The target is the Na-translocating system protein MpsC family protein from Janibacter melonis.

Target sequence: MSATTGDRPVPAPAHRASPRPLGEWKQEILRVYNQVNKEVAGLGVTRQRVHVEDDHLLVVATHHRLPALATITAADPSLGRRADVAVIDAGKALLRARLVDELGIGVLSVLKDYDPVAEVAATVVLLGAPLPVTGRGASRGPDDTVVGTPPMC

Starting nanobody (VHH), numbered sequentially along the chain: QVQLVESGGGLVQPGGSLRLSCAASGFIEDIYLMAWFRQAPGKEREGVSWLFVDDGSPTYVDSVKDRFTISRHNANNTVYLQMNMLKPEDTAIYYCAADPYLSNLNDPGSYRYWGQGTQVTVSS

The predicted pose of the binder on its target:
């Protein structure tokens, strides 16, 4: 067994990816997240959102629970809970692998939970550094000078 | 319930420009994504451009990336598609779409709200 000593933490993984506009990052992350859910649960997400911050990605998604897990839970709630956790852990492992391998993202950790009643998942991907973003990724049109929120003092 | 109304379509010569508008009204506070799709005769509806409402970041299909610009006017909840250097292959009905979430960016079945469409014709 190899363990990190208490004296020196493992360095955070670096991004291997080239810079991209933020919208392209979001598009690729959403595609990968959906593919992972399809591979793990047989169905992709029903809905998802991604929020990108300097130190993490947050994905909020809905997807149907595997019907077999509902059947198992009805017969044996303890086994149902263990099966739900196993599906979550498989999803976290595959998501980490795909973000690293396909998108070149340096991942420190993946945190995830799934509420099987509401069919909602929240996933946080912790990053060692901000995603490399090019340009402004301008979201405003040339006409956005007409109205704005008043400045806060 | 959200209503989307497109405008700005028309007939233009190759190399010309058009600006499409999509005015959103109704219960819009949870909209996460606004998008433009297009459908040419005999083809499937395909995504063109997307705007992530939370941070205003845009993305585009490769064939329009250097020619089209999606933008938003915050106060009136209107999204624009500025289309420059138009080609005959851009001829299509252009649809505005919106959704509170998204499972697949380029899947029309993933979007809850649609406009009626506006015709863009690029012809000499």
């Amino acid at each position: 067994m190899s363990a990190t000593t208490g004296d020196r933490p493992v360095p955070a993984p670096a991004h291997r990816a080239s810079p991209r506009p933020l919208g392209e990052w979001k598009q690729e992350i959403l595609r990968v997240y959906n593919q992972v859910n399809k591979e793990v649960a047989g169905l992709g997400v029903t809905r998802q959102r991604v929020h990108v911050e300097d130190d993490h990605l947050l994905v909020v998604a809905t997807h149907h629970r595997l019907p077999a897990l509902a059947t198992i839970t009805a017969a044996d709630p303890s086994l149902g809970r263990r099966a739900d956790v196993a599906v979550i852990d498989a999803g976290k492992a595959l998501l980490r692998a795909r973000l690293v391998d396909e998108l070149g993202i340096g991942v420190l950790s993946v945190l995830k939970d799934y509420d099987p009643v509401a069919e909602v998942a929240a996933t946080v991907v912790l990053l060692g550094a901000p995603l490399p973003v090019t340009g402004r990724g301008a979201s405003r049109g040339p006409d956005d000078t007409v109205v704005g929120t008043p400045p806060m003092c | 319930q959200v209503q989307l109304v497109e405008s700005g379509g028309g007939l233009v010569q190759p190399g010309g420009s058009l600006r499409l508008s999509c005015a959103a009204s109704g219960f819009i506070e949870d909209i996460y994504l606004m998008a433009w799709f297009r459908q040419a005769p005999g083809k499937e509806r395909e995504g063109v451009s997307w705007l992530f409402v939370d941070d205003g970041s845009p993305t585009y299909v490769d064939s329009v990336k250097d020619r089209f610009t999606i933008s938003r006017h915050n106060a009136n909840n209107t999204v624009y598609l500025q289309m420059n250097m138009l080609k005959p292959e851009d001829t299509a009905i252009y649809y505005c779409a919106a959704d509170p979430y998204l499972s697949n960016l380029n899947d029309p079945g993933s979007y809850r709200y649609w406009g009626q469409g506006t015709q863009v014709t690029v012809s000499s």

All structures here were computer models, and every effect on binding was predicted from them rather than measured.

## Mutant 1: D54T

Swapping the binder's CDR2 Asp54 for threonine sharply reduced predicted binding. The aspartate had formed a salt bridge with target Lys26, and it both hydrogen-bonded to and rested against target His51. The mutant could not be placed reliably, but threonine's lack of charge probably cost it the pairing with the lysine. The starting design remained the parent.

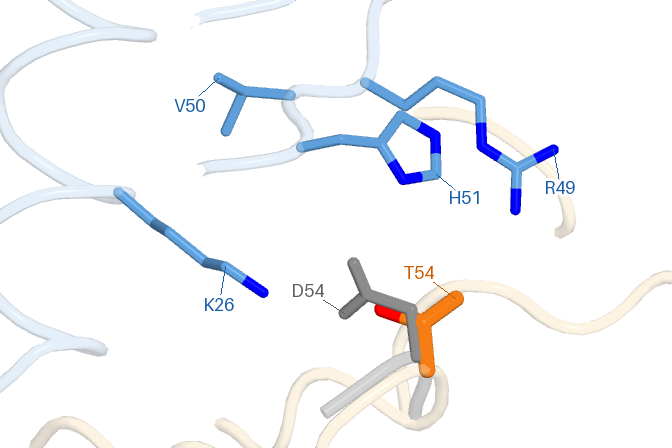
D54T beside target Lys26, Arg49 and His51, with the old side chain in gray, the new one in orange and target residues in blue. In every panel, a dashed line is a polar contact in that particular model; some don't hold up in repeat predictions, and the text doesn't count them.

## Mutant 2: G56F

Computed binding went down with G56F, also in CDR2, and the swap was dropped. Gly56 had shared a main-chain hydrogen bond with target Ser139. A bulky ring may have been hard to accommodate in this part of the loop, although the modelled complex was too uncertain to show it.

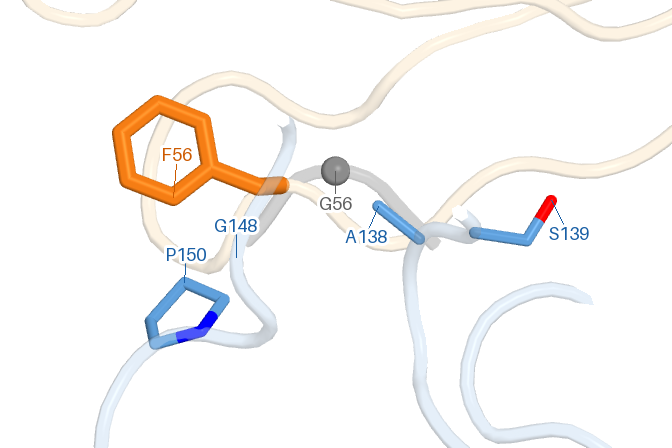
G56F with target Ala138, Ser139, Gly148 and Pro150.

## Mutant 3: D55W

D55W brought a large fall in predicted binding and was discarded. In the parent, Asp55 joined its CDR2 neighbour Asp54 in salt-bridging target Lys26. No dependable binding mode emerged for the tryptophan mutant, so either the missing charge or the added bulk could have been responsible.

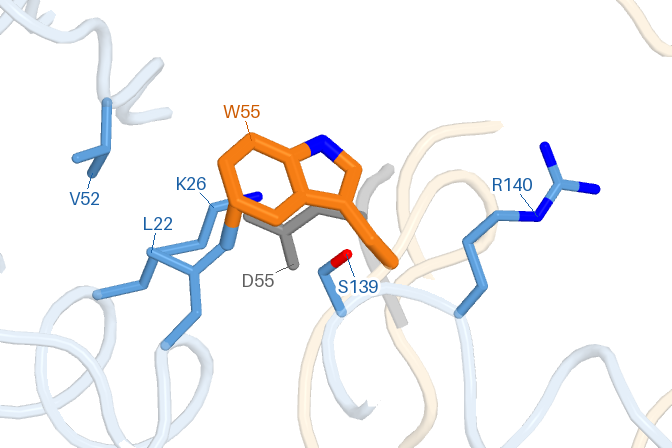
D55W near target Leu22, Lys26 and Val52.

## Mutant 4: Y101W

In CDR3, Y101W improved predicted binding, and this mutant became the parent. Tyr101 had lain against target strand residues Arg47, Gln48 and Arg49. Tryptophan kept those contacts and also reached target Val60, which suggested that the larger ring covered the sheet surface more fully. The binder shifted as well, and its framework Ser71 lost contact with target Arg140.

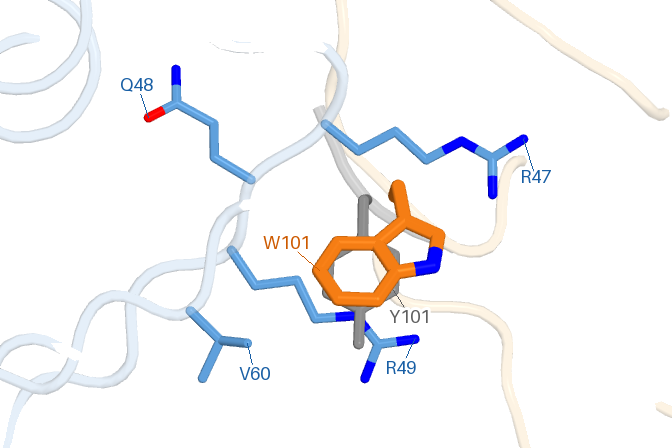
Y101W with target Arg47, Gln48, Arg49 and Val60.

## Mutant 5: W101N and L102W

Combining W101N and L102W in CDR3 sent computed binding far down, and neither swap was kept. Asn101 still touched target Arg47 and Arg49 and gained a hydrogen bond to the latter, but it gave up Gln48 and Val60. Leu102 had made a backbone-to-backbone hydrogen bond with target Gln48, whereas Trp102 only grazed Arg47 and Gln48 in a shifted pose. Losing either the ring's coverage or the backbone pairing could have hurt, and the double mutant did not separate them.

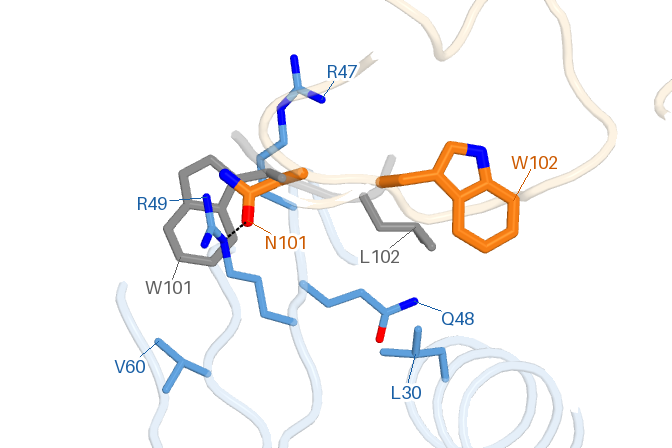
W101N and L102W among target Leu30, Arg47, Gln48, Arg49 and Val60.

## Mutant 6: D54R

With D54R in CDR2, predicted binding was greatly reduced, so Asp54 stayed. The swap put a positive charge where the parent had an acid engaging target Lys26 and His51. Repulsion from the lysine was plausible, though there was no trustworthy model to inspect. Since neutral threonine had also fared badly, loss of the carboxylate was the simpler shared explanation.

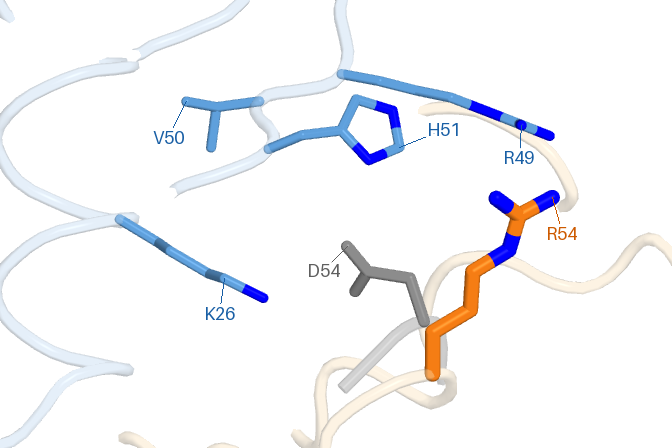
D54R alongside target Lys26, Arg49, Val50 and His51.

## Mutant 7: G56Y and S57A

Computed binding dropped steeply for the CDR2 pair G56Y and S57A, which was set aside. In this parent, Gly56 only brushed target Val147 and Gly148, and after the binder moved, Tyr56 made similarly marginal contact with Asp144. Ala57 sat against target Leu22, as the serine had. These small contact changes did not explain so large a loss, and neither swap could be singled out.

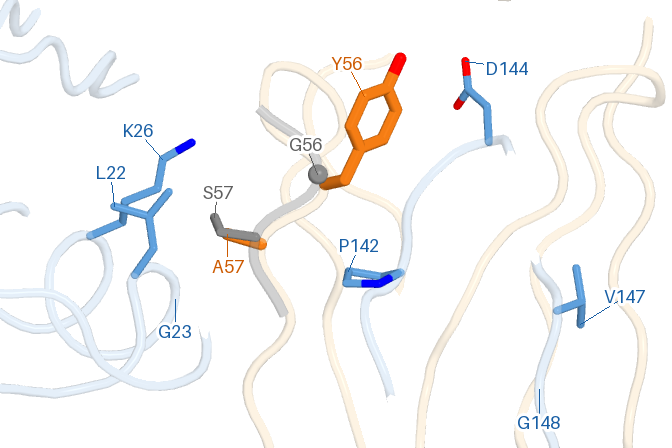
G56Y and S57A with target Leu22, Asp144, Val147 and Gly148.

## Mutant 8: Y32D

The CDR1 swap Y32D reduced predicted binding and was not carried forward. Tyr32 had leaned on target Arg49 and hydrogen-bonded to the backbone of Val50. In the altered pose, aspartate kept the arginine contact but lost the hydrogen bond, probably for lack of tyrosine's reach and hydroxyl group. Placing an acid beside the arginine did not produce a salt bridge.

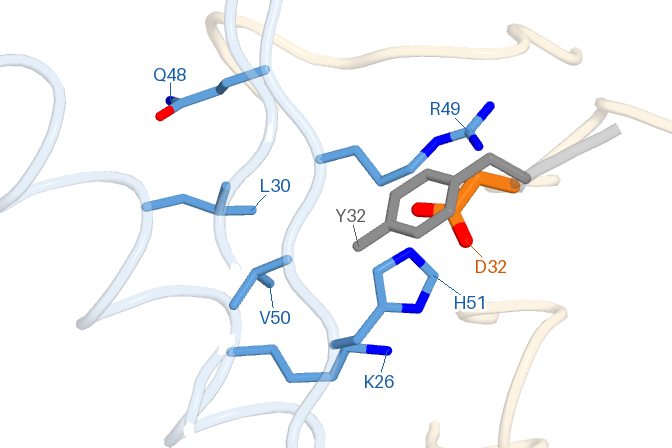
Y32D near target Gln48, Arg49, Val50 and His51.

## Mutant 9: D30E

Predicted binding was essentially unchanged by D30E in CDR1, and the parent kept its aspartate. Although the pose moved, both residues made a backbone hydrogen bond to target Arg49. A main-chain interaction would be expected to tolerate a slightly longer side chain of the same charge.

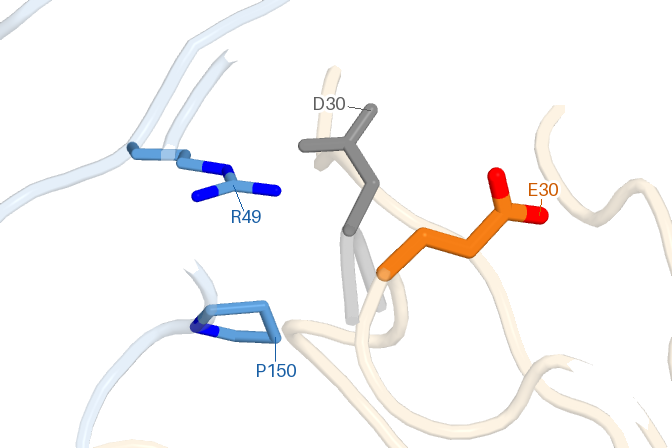
D30E with target Arg49 and Pro150.

## Mutant 10: G56D

Computed binding went up with G56D in CDR2, making this the new parent. Glycine's faint contacts with target Val147 and Gly148 disappeared as the binder repositioned, and Asp56 found no consistent partner, so direct contacts did not account for the gain. Extra negative charge on the loop facing target Lys26, or a change in loop shape, might have helped in a way the aromatic replacements could not.

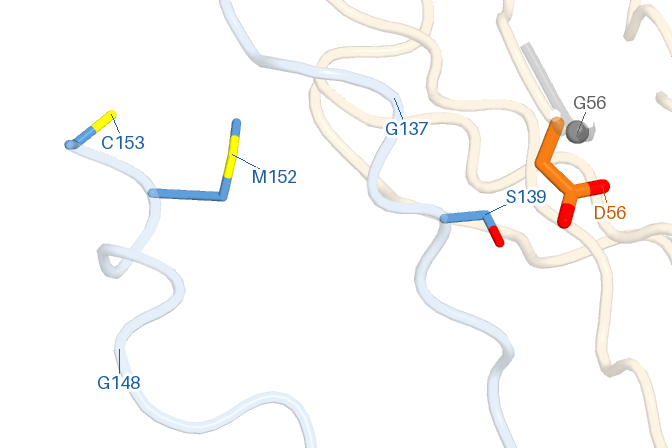
G56D shown with target Gly137, Ser139, Gly148 and Met152.

## Mutant 11: F52H

F52H, in CDR2, cut predicted binding heavily and was rejected. Phe52 had nestled against Gly23, Lys26 and Leu30 on the target helix. Histidine retained only Lys26, to which it also hydrogen-bonded. As the pose changed, binder Tyr32 gained a hydrogen bond to that lysine, but binder Asp30 lost its bond to target Arg49, and binder Thr59 let go of target Gly23 and Gln27. The new polar contacts apparently could not replace a hydrophobic ring seated on the helix.

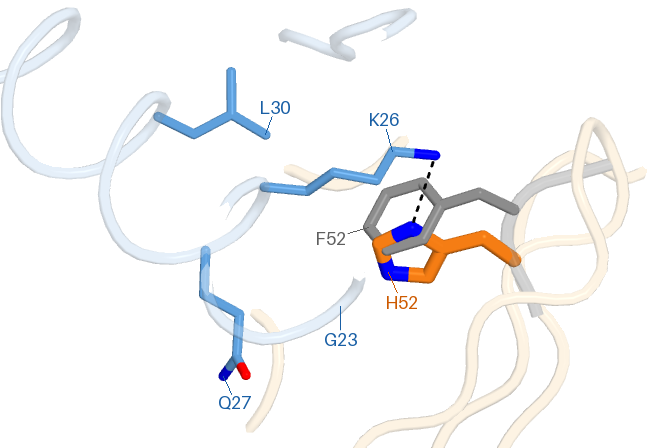
F52H beside target Gly23, Lys26, Gln27 and Leu30.

## Mutant 12: S57V

A large drop in computed binding followed S57V, so the serine was retained. This CDR2 residue had rested against target Leu22, which might have seemed a good partner for valine, yet the mutant gave no credible complex. Valine's branching may have crowded the site or strained the loop. The serine hydroxyl may also have mattered, since the earlier double mutant containing S57A lacked it too.

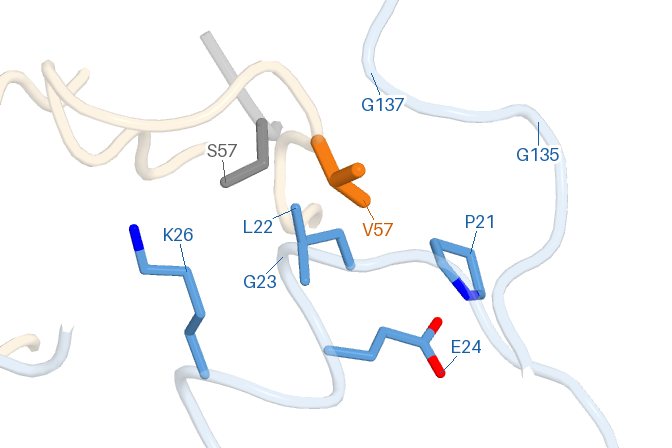
S57V laid onto the parent's pose, with target Pro21, Leu22, Gly23 and Lys26.

## Mutant 13: T59S

Predicted binding was reduced by T59S in CDR2, and the parent stood. Thr59 had hydrogen-bonded to target Gln27 while fitting against Gly23. Serine preserved the hydrogen bond in a shifted pose but lost the glycine contact. Threonine's methyl group probably filled some of the space that glycine leaves open on a helix surface.

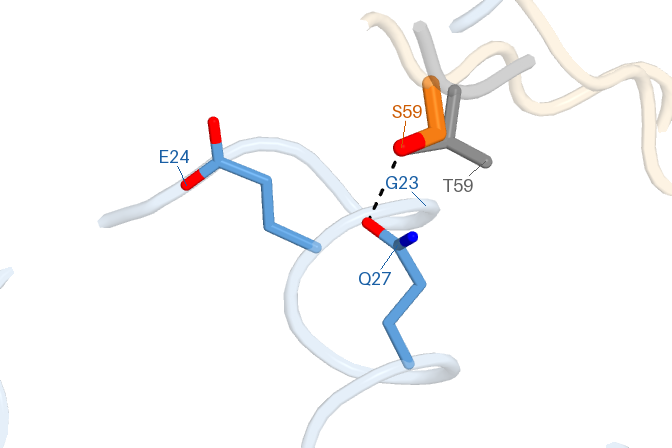
T59S with target Gly23, Glu24 and Gln27.

## Mutant 14: L102I

The CDR3 swap L102I improved predicted binding and was adopted into the parent. Leu102 had contacted target Leu30 and Gln48, pairing with the latter's backbone. Isoleucine kept both interactions with Gln48 but not the Leu30 contact. With the accompanying movement, binder Ser103 gained a backbone hydrogen bond to Gln48, while binder Asp55 came away from target Leu22. Beta-branched residues favor extended backbones, so isoleucine may have helped align the loop with the target strand.

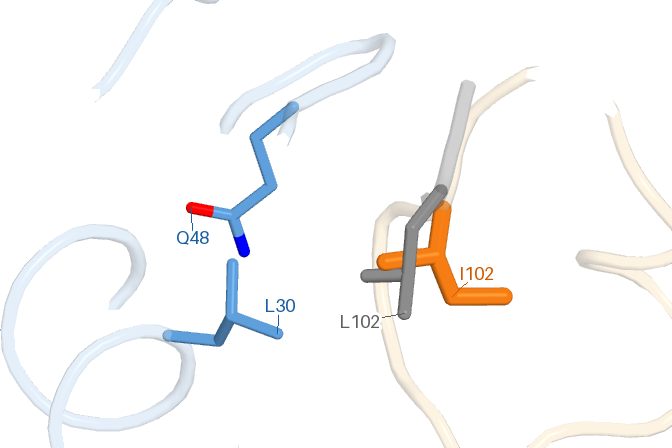
L102I next to target Leu30 and Gln48.

## Mutant 15: V53T

V53T left computed binding about level and was not taken up. Neither residue at this CDR2 position held a lasting contact with the target, and the two are similar in shape. The pose did adjust: binder Ile102 picked up target Leu30, while binder Ser103 lost its backbone bond to target Gln48, changes that may have offset each other.

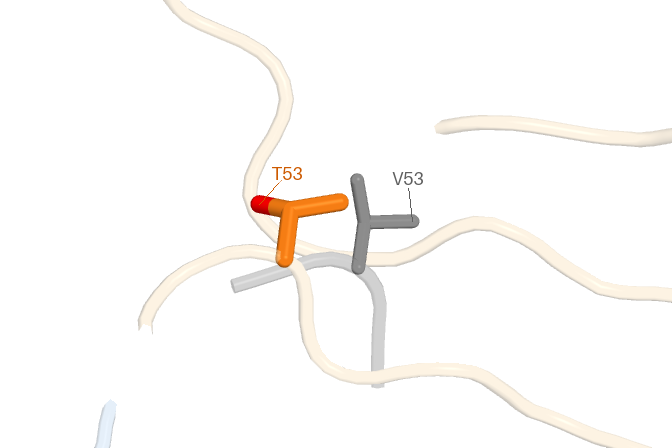
V53T, with no target residue close enough to be drawn.

## Mutant 16: S103V and N104L

Together, S103V and N104L in CDR3 raised computed binding, and both passed into the parent. Val103 kept the backbone hydrogen bond to target Gln48 but lost serine's contact with Val45. Asn104 had lacked a stable partner, whereas Leu104 lay against target Arg31, whose long aliphatic stem can suit a hydrophobic neighbour. The binder also resettled, bringing its Ile102 against target Leu30. The added packing was a plausible cause, but neither swap was tested alone.

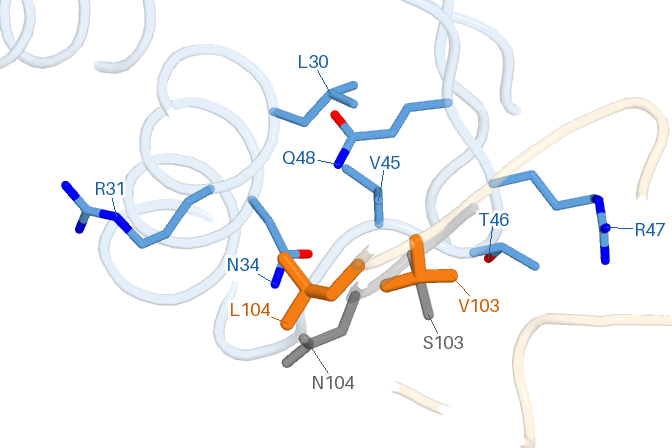
S103V and N104L among target Leu30, Arg31, Val45 and Gln48.

## Mutant 17: P58S

There was no appreciable change in predicted binding with P58S, so the CDR2 proline stayed. Pro58 had only skimmed target Gly23 and Glu24, and serine made equally light contact with these and Pro21. In the adjusted pose, binder Thr59 gained packing against target Glu24 and Gln27, without any evident net benefit.

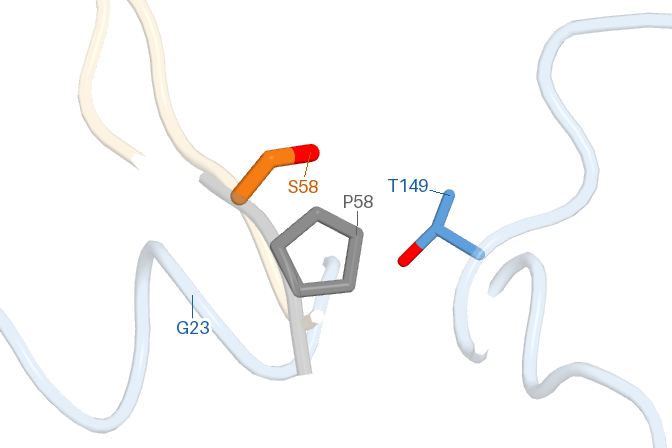
P58S with target Gly23 and Thr149.

## Mutant 18: F52R

Computed binding fell a long way with F52R in CDR2, and the swap was discarded. The ring that had covered target Gly23, Lys26 and Leu30 gave way to a flexible, positively charged chain, and the mutant's placement was unreliable. Repulsion from Lys26 may have contributed, but the histidine result suggested that losing the hydrophobic ring was the common problem.

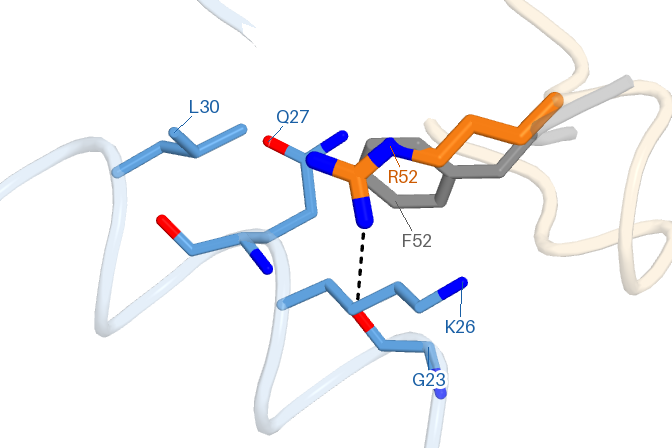
F52R near target Gly23, Lys26, Gln27 and Leu30.

## The resulting design

The best design was mutant 16, which carried G56D, Y101W, L102I, S103V and N104L. Its predicted binding was far better than that of the starting nanobody, and its interface was modelled with confidence.

Final sequence: QVQLVESGGGLVQPGGSLRLSCAASGFIEDIYLMAWFRQAPGKEREGVSWLFVDDDSPTYVDSVKDRFTISRHNANNTVYLQMNMLKPEDTAIYYCAADPWIVLLNDPGSYRYWGQGTQVTVSS

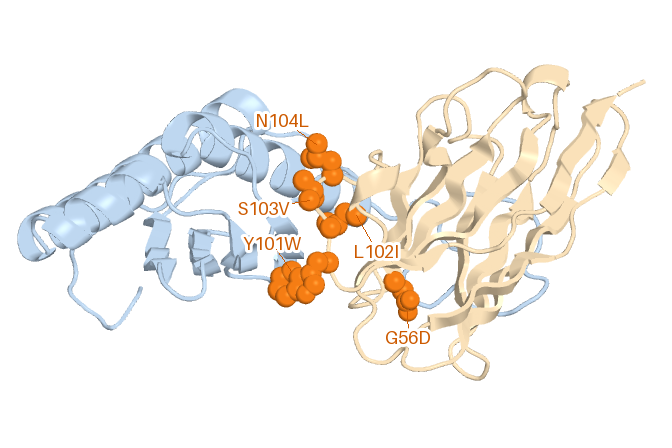
The whole final complex, with the target in pale blue, the binder in pale orange and side chains that differ from the start as orange spheres.

## What the predictions favor

Against the target helix, the predictions favored keeping the core of the binder's CDR2. That meant a hydrophobic ring at position 52 over target Gly23, Lys26 and Leu30, and acids at 54 and 55 to pair with Lys26. Serine was preferred at 57 beside target Leu22, and threonine at 59, where it could both touch target Gly23 and hydrogen-bond to Gln27. Aspartate was favored at 56 despite having no steady partner.

Along the target strand from Arg47 to Val50, the models favored aromatic coverage and backbone hydrogen bonds. Binder Tyr32 reached the target's Val50 backbone, and the broad ring of Trp101 extended across to target Val60. The preferred CDR3 continued with aliphatic residues: Ile102 and Val103 bonded through their backbones to target Gln48, and Leu104 met Arg31 on the helix, although the last two swaps were supported only as a pair.

The changes to avoid, by these predictions, were replacing the acids at binder positions 54 and 55, putting a polar or charged residue at 52, adding an aromatic ring at 56 or valine at 57, and shortening the side chains at 32 or 59. Asn101 combined with Trp102 was also strongly disfavored. The modest swaps tried at 30, 53 and 58 were tolerated but offered no predicted gain.